A nanobody against NrdH-redoxin from Chloroflexota

This site on NrdH-redoxin posed a mixed chemical problem. A helix and neighbouring strands presented aromatic and aliphatic side chains, bordered by charged residues and loops with exposed backbone. A binder had to cover the nonpolar surface while leaving the polar groups with hydrogen-bond partners or access to water.

Target sequence: MNTENQILFYGVNWCGDCKRSKQIFSEMQVPYVWYDLDKNSRAVEFVKSVNQGMRRVPTIVFPDGSMLMEPRDEVLRAKLQEFQR

Starting nanobody sequence: DVQLVESGGGLVQAGGSLRLSCAASGFTSEFDYMYWGRQAPGKGREWVSGIWLFDGVKAYASSVKGRFTISRDNAKNTLYLQMNNLKPEDTALYYCAKRDYYRGGVEYWGQGTQVTVSS

All structures and binding changes came from a computational assessment of predicted interfaces, and none was measured. Residues were numbered sequentially along each chain, without an antibody numbering scheme. Each candidate was made from and compared with the baseline, the best design up to that point, beginning with the starting nanobody.

Candidate 1 carried F54Y + D55F in CDR2, and its predicted binding was essentially unchanged. F54 had rested against target Y10, R42 and F46, whereas Y54 kept only R42, adding a hydrogen bond to it. Position 55 made the opposite trade, giving up a hydrogen bond to target Y35 for packing against L8, Y10 and F46. The two exchanges may have cancelled, and the start remained the baseline.

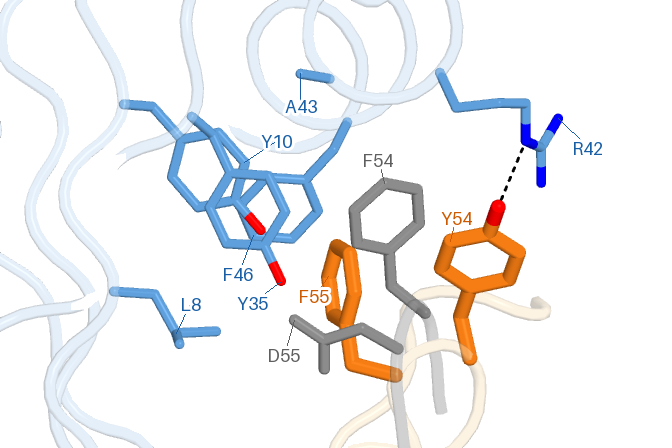
F54Y + D55F near target Y10, Y35, R42 and F46, with old side chains in gray, new ones in orange and target residues in blue. Throughout, dashed lines are the polar contacts of just the one model drawn; a bond that most other predictions lack is treated as absent in the text.

Candidate 2, W52I + D55N + Y102S, came out ahead in the prediction. W52 had covered target F46, V61, G65 and M67 and hydrogen-bonded to the F62 backbone, while the smaller I52 only grazed L8 and V61. N55 lacked the aspartate's bond to target Y35, and position 102 stayed at the fringe of target S49. Binder Y101, however, gained packing against target F46 and G65. Removing the indole may have let that tyrosine settle in, although the contacts explained the gain only in part. All three substitutions entered the baseline.

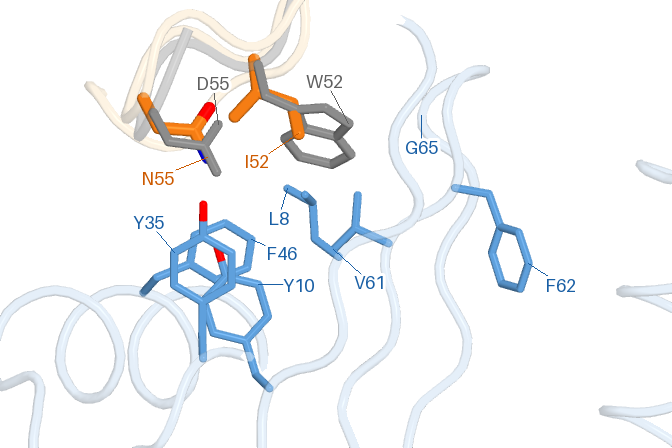
W52I + D55N beside target L8, Y35, F46 and V61.

With F54L + Y101N, candidate 3 was far less likely to bind, by the model. Y101 in CDR3 had lain across target F46, V50, G65 and M67 and hydrogen-bonded to the G65 backbone. The short, polar asparagine reached only V50, while position 54 switched from target R42 to F46. Uncovering the nonpolar patch was a plausible cause, though the leucine may have contributed.

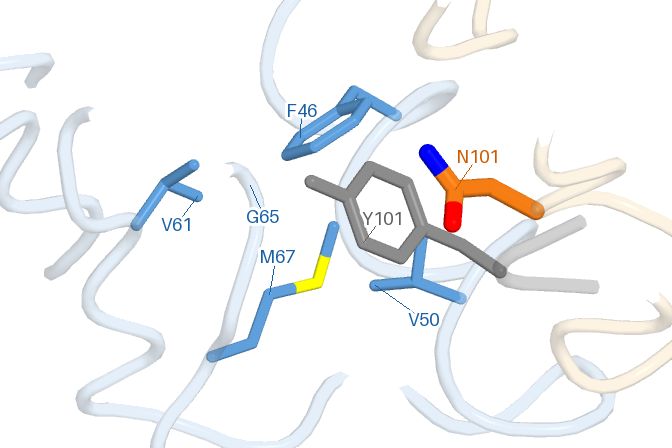
Y101N facing target F46, V50, G65 and M67.

Candidate 4 combined Y33R + A59G + S102T, and predicted binding was much weaker. In the baseline, Y33 in CDR1 hydrogen-bonded to the backbone of target P63 and D64 and leaned on D64 and G65, while binder A59 sat against target N5 and P63. S102 made little contact. The variant could not be placed reliably, so losing the ring and the alanine methyl was only a possible explanation.

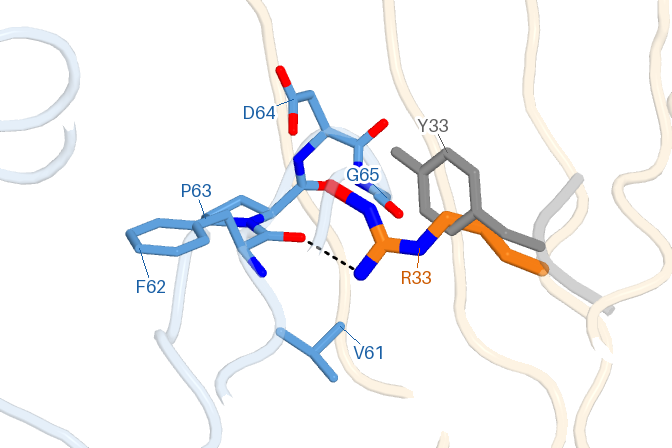
Y33R next to target P63, D64 and G65.

For candidate 5, Y33V + K58Y, predicted affinity decreased sharply. Valine still touched target G65 but had no hydroxyl to bond with the P63 and D64 backbone. Y58 preserved the main-chain hydrogen bond to target N5 and added packing along N2, T3 and E4. Elsewhere, binder W47, Y60 and Y101 lost interactions with target P63, N5 and F46, respectively. The extra contact with the target's N-terminus apparently could not offset these losses.

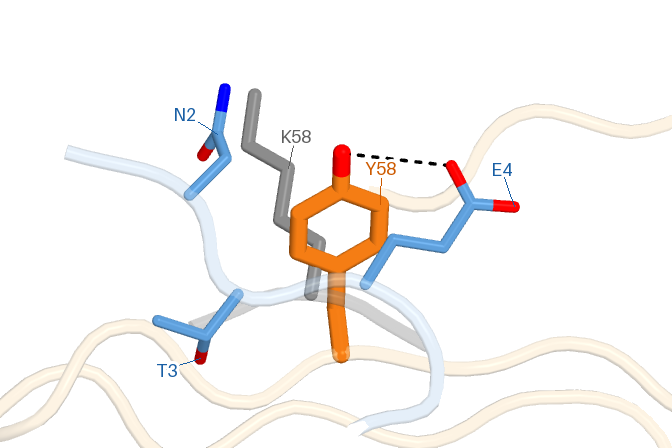
K58Y alongside target N2, T3 and E4.

Candidate 6 introduced Y33Q + Y101L and fell far behind in the prediction. Both tyrosines had combined ring packing with hydrogen bonding to the target backbone between P63 and G65. Glutamine offered polarity without a ring, and leucine offered nonpolar bulk without a hydrogen-bonding group. Neither seemed equipped for both jobs, but no dependable structure emerged to confirm this.

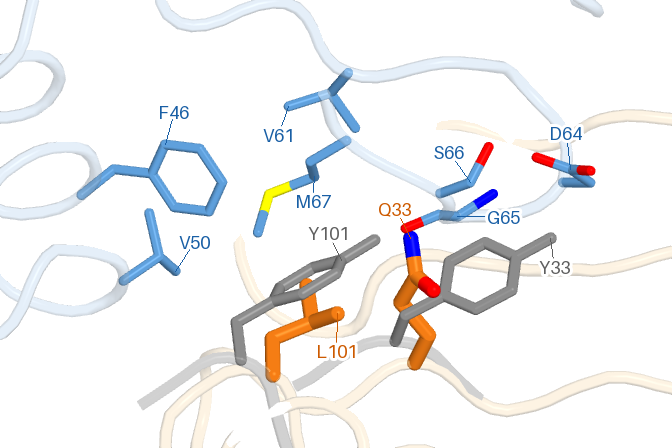
Y33Q + Y101L with target F46, V50, D64, G65 and M67.

In candidate 7, F31N + R99Q greatly reduced predicted binding. F31 in CDR1 had lain along the target helix at E45, F46 and S49, and R99 in CDR3 had hydrogen-bonded to the target's G65 backbone. The smaller amides may have covered less of the helix and fallen short of that backbone. Their actual contacts were unknown because the modelled complex was uncertain.

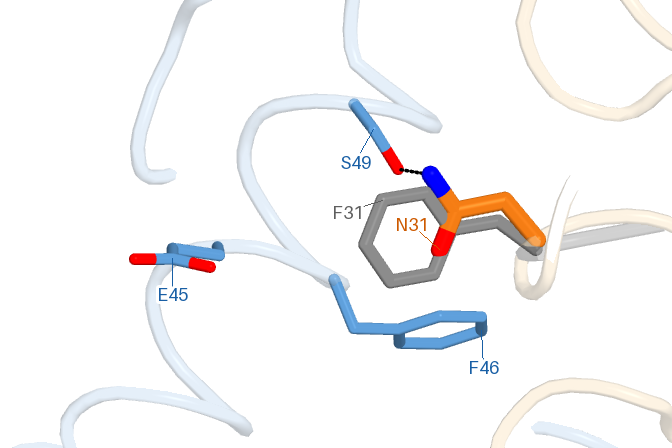
F31N by target E45, F46 and S49.

Candidate 8 carried F54I + K58R + Y101V, and predicted binding was weaker. I54 only brushed target R42, where the phenylalanine had packed. V101 retained target V50 but lost F46, G65 and M67, along with the hydrogen bond. Since R58 kept the main-chain bond to target N5, the short reach of the two branched side chains was the likelier cause.

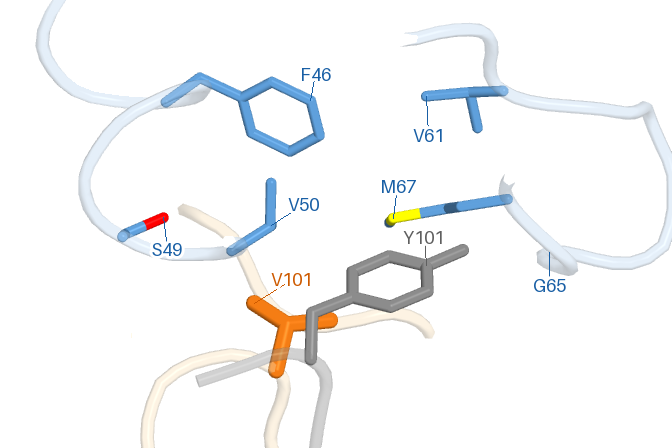
Y101V opposite target F46, V50, G65 and M67.

The model rated candidate 9, Y33K + K58Y + R99S, much less likely to bind. It removed the side chains at 33 and 99 that had hydrogen-bonded to the target backbone from P63 to G65, whereas the bond from position 58 to target N5 had needed only main chain. No trustworthy pose was obtained. A flexible lysine and a short serine were probably poor stand-ins for a rigid ring and a long arginine.

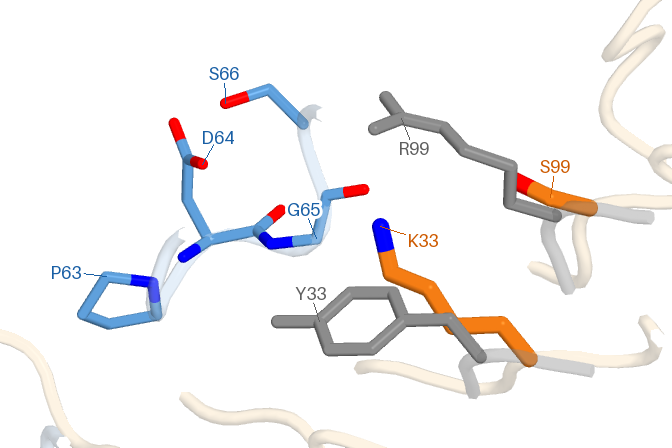
Y33K + R99S near target P63, D64, G65 and S66, with the variant laid onto the earlier design's pose.

Candidate 10, K58L + V106I, left predicted binding about the same. Leucine made the same backbone-to-backbone hydrogen bond with target N5, suggesting that the lysine's charge mattered little. Neither valine nor isoleucine at 106 in CDR3 touched the target consistently. The substitutions were not carried forward.

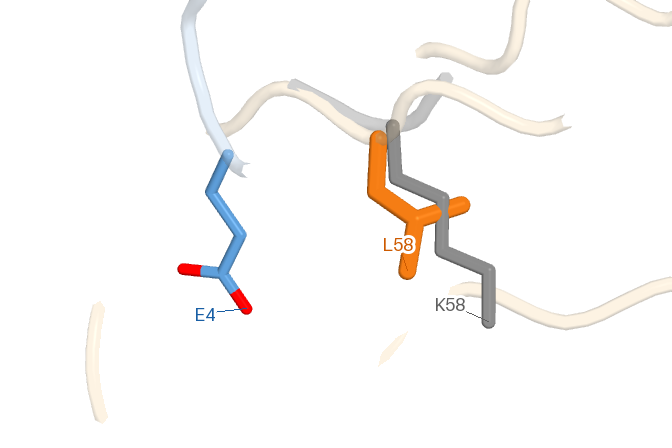
K58L beside target E4.

Candidate 11 paired F31Y + F54W and came out level with the baseline in the prediction. Y31 met target E45, F46 and S49 just as phenylalanine had. W54 extended beyond target R42 to Y10 and F46, though the added contact brought no evident benefit. Both positions appeared to tolerate a larger aromatic side chain, and candidate 2 remained the baseline.

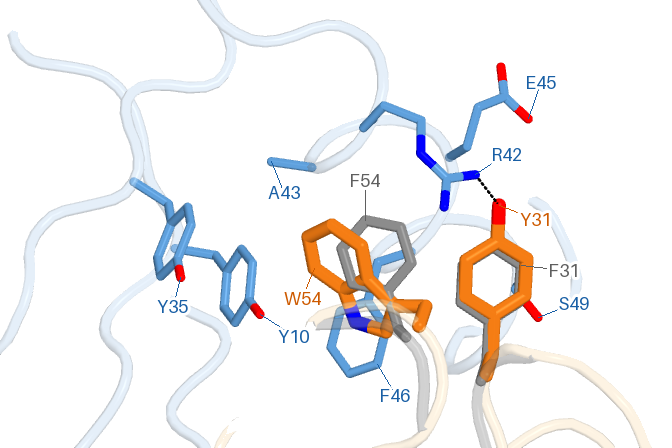
F31Y + F54W among target Y10, R42, E45, F46 and S49.

With Y33H + Y101L in candidate 12, predicted affinity decreased steeply. The complex was too uncertain for new contacts to be read. Histidine kept a polar ring at 33 but may have been too short to reach the backbone of target P63 and D64, and the leucine side chain could not replace the bond to G65. Because Y101L was also in candidate 6, histidine could not be judged separately.

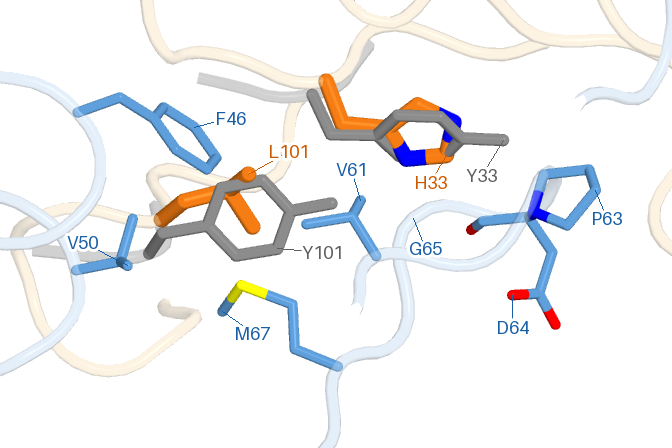
Y33H + Y101L around target F46, P63, D64, G65 and M67.

Candidate 13 made the CDR3 substitutions R99K + Y101W, and predicted binding improved. Lysine kept the positive charge and the hydrogen bond to the target's G65 backbone. Tryptophan retained the tyrosine's packing on target F46, V50, G65 and M67, also bonded to the G65 backbone, and reached V61. A broad ring with a hydrogen-bond donor seemed to suit this patch, although the gain could have come from either substitution. Both joined the baseline.

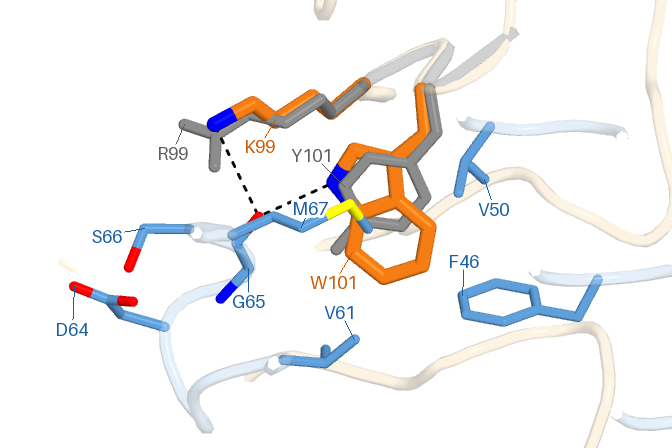
R99K + Y101W against target F46, V50, V61, G65 and M67.

For candidate 14, T28I + W101Y, predicted affinity increased. The restored tyrosine gave up target V61 but held the other contacts, and position 28 in CDR1 had no lasting target contact before or after. New packing appeared elsewhere, between binder F31 and target R42, binder Y33 and target P63, and binder I52 and target L8. A small shift in how the loops sat was possible, but the contacts did not reveal which substitution was responsible. This became the baseline, with K99 retained.

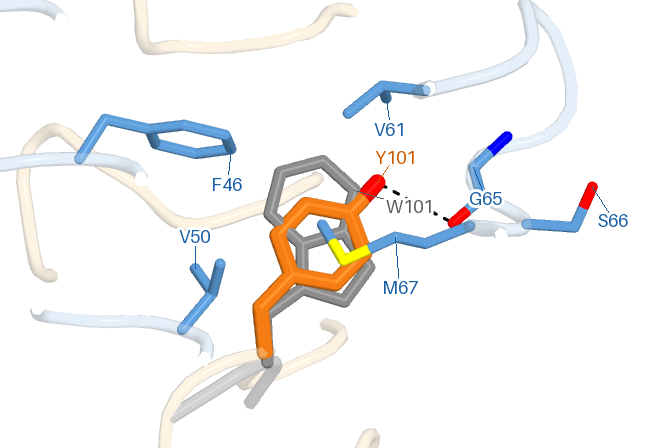
W101Y near target F46, V50, V61, G65 and M67.

Candidate 15, Y33G + F54I + Y101F, came out far behind in the prediction. Glycine lost the tyrosine's hold on target P63, D64 and G65. In this baseline F54 nestled among target Y10, Y35, R42, A43 and F46, with a backbone hydrogen bond to R42, and isoleucine kept only F46. F101, lacking the hydroxyl, lost the bond to target G65 as well as contact with F46. Binder F31 and I52 also lost packing, so the damage was probably spread across the interface.

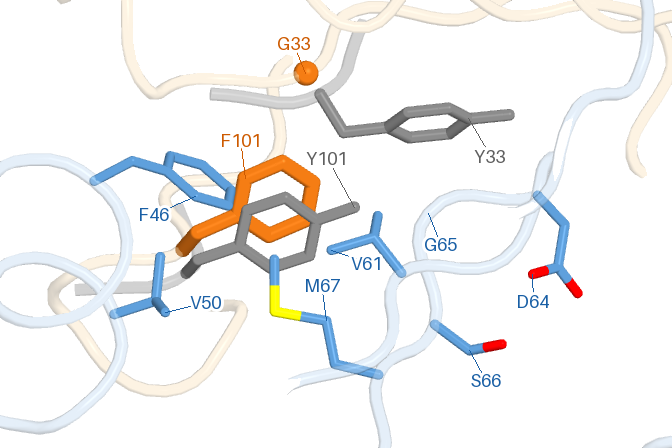
Y33G + Y101F with target F46, V50, D64, G65 and M67.

Candidate 16 carried F54V + K58Y and was less likely to bind, by the model. Valine reduced the broad contact of F54 to a glancing touch on target R42. Y58 packed against target T3 and E4 and made main-chain bonds to T3 and N5. Nearby, binder N55, G56 and V57 gained interactions with target Y10, T3 and L8, respectively, while binder I52 lost target V61, and binder A59 and Y60 lost target N5. The rearrangement seemingly did not make up for the missing ring.

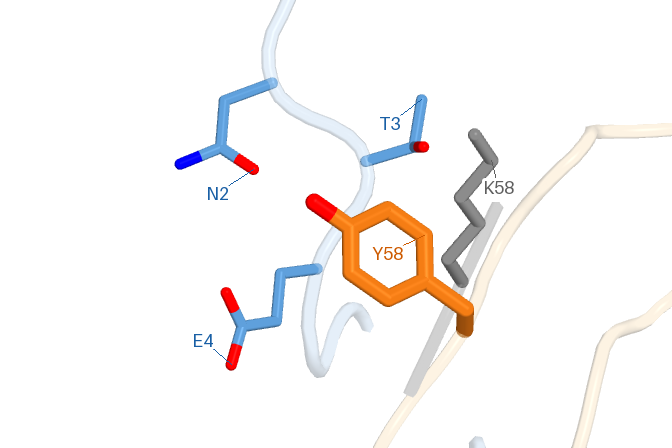
K58Y next to target N2, T3 and E4.

In candidate 17, K99Y + Y101M made predicted binding far weaker. K99 had only skimmed target G65 and S66 in this baseline, and Y99 found no stable contact. Methionine still covered target F46, V50, G65 and M67 but made no hydrogen bond to G65. Binder F31, I52 and F54 also lost target R42, V61 and Y35, respectively. Nonpolar coverage alone thus seemed insufficient at 101, although the change at 99 could have contributed.

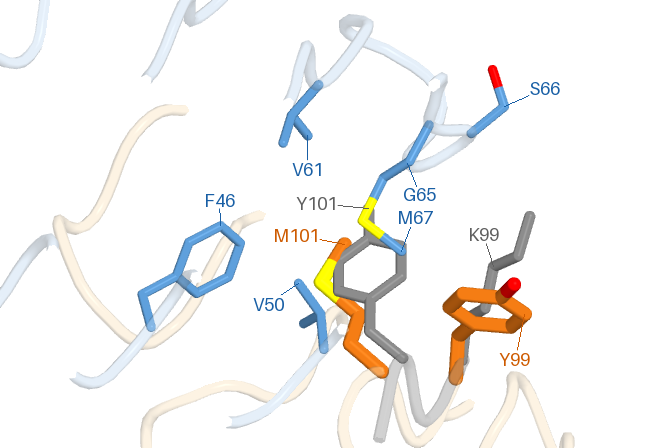
K99Y + Y101M by target F46, V50, G65, S66 and M67.

The best design overall was candidate 14, which differed from the start by T28I + W52I + D55N + R99K + Y102S. Its predicted binding was far stronger than the start's, and its interface was modelled with confidence.

Final nanobody sequence: DVQLVESGGGLVQAGGSLRLSCAASGFISEFDYMYWGRQAPGKGREWVSGIILFNGVKAYASSVKGRFTISRDNAKNTLYLQMNNLKPEDTALYYCAKKDYSRGGVEYWGQGTQVTVSS

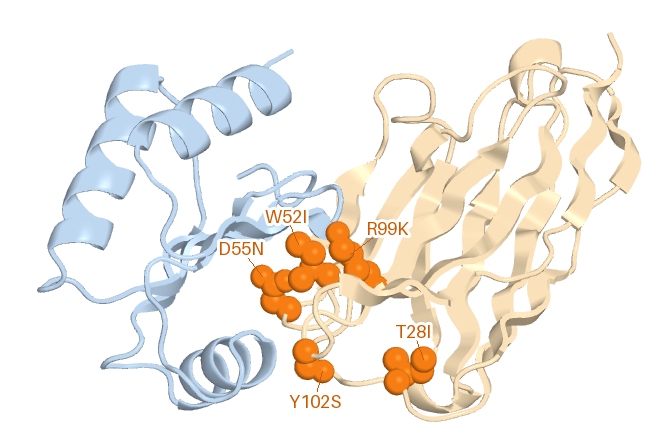
The whole final complex, with the target in pale blue, the binder in pale orange and side chains that differ from the start as orange spheres.

The predictions favored aromatic side chains that could both pack and donate a hydrogen bond at binder positions 33 and 101. Y33 bonded to the target backbone at P63, while tyrosine or tryptophan at 101 bonded to target G65 and covered F46, V50 and M67. They also favored rings against the target helix, with phenylalanine or tyrosine at 31 and phenylalanine, tyrosine or tryptophan at 54. In the best design, the smaller I52 fitted against target L8 and V61, N55 hydrogen-bonded to target Y35, and E30 formed a salt bridge with target R42. Binder positions 58 and 60 held target N5 through backbone hydrogen bonds, and no alternative side chain at 58 showed a benefit.

The predictions argued against replacing Y33, putting an aliphatic residue at 54, or using anything at 101 that lacked either the ring or the donor. Small polar residues at 31 and uncharged ones at 99 also appeared only in candidates that fell far behind. Since every candidate carried several substitutions, these preferences were inferred from patterns across the series, with no position tested alone.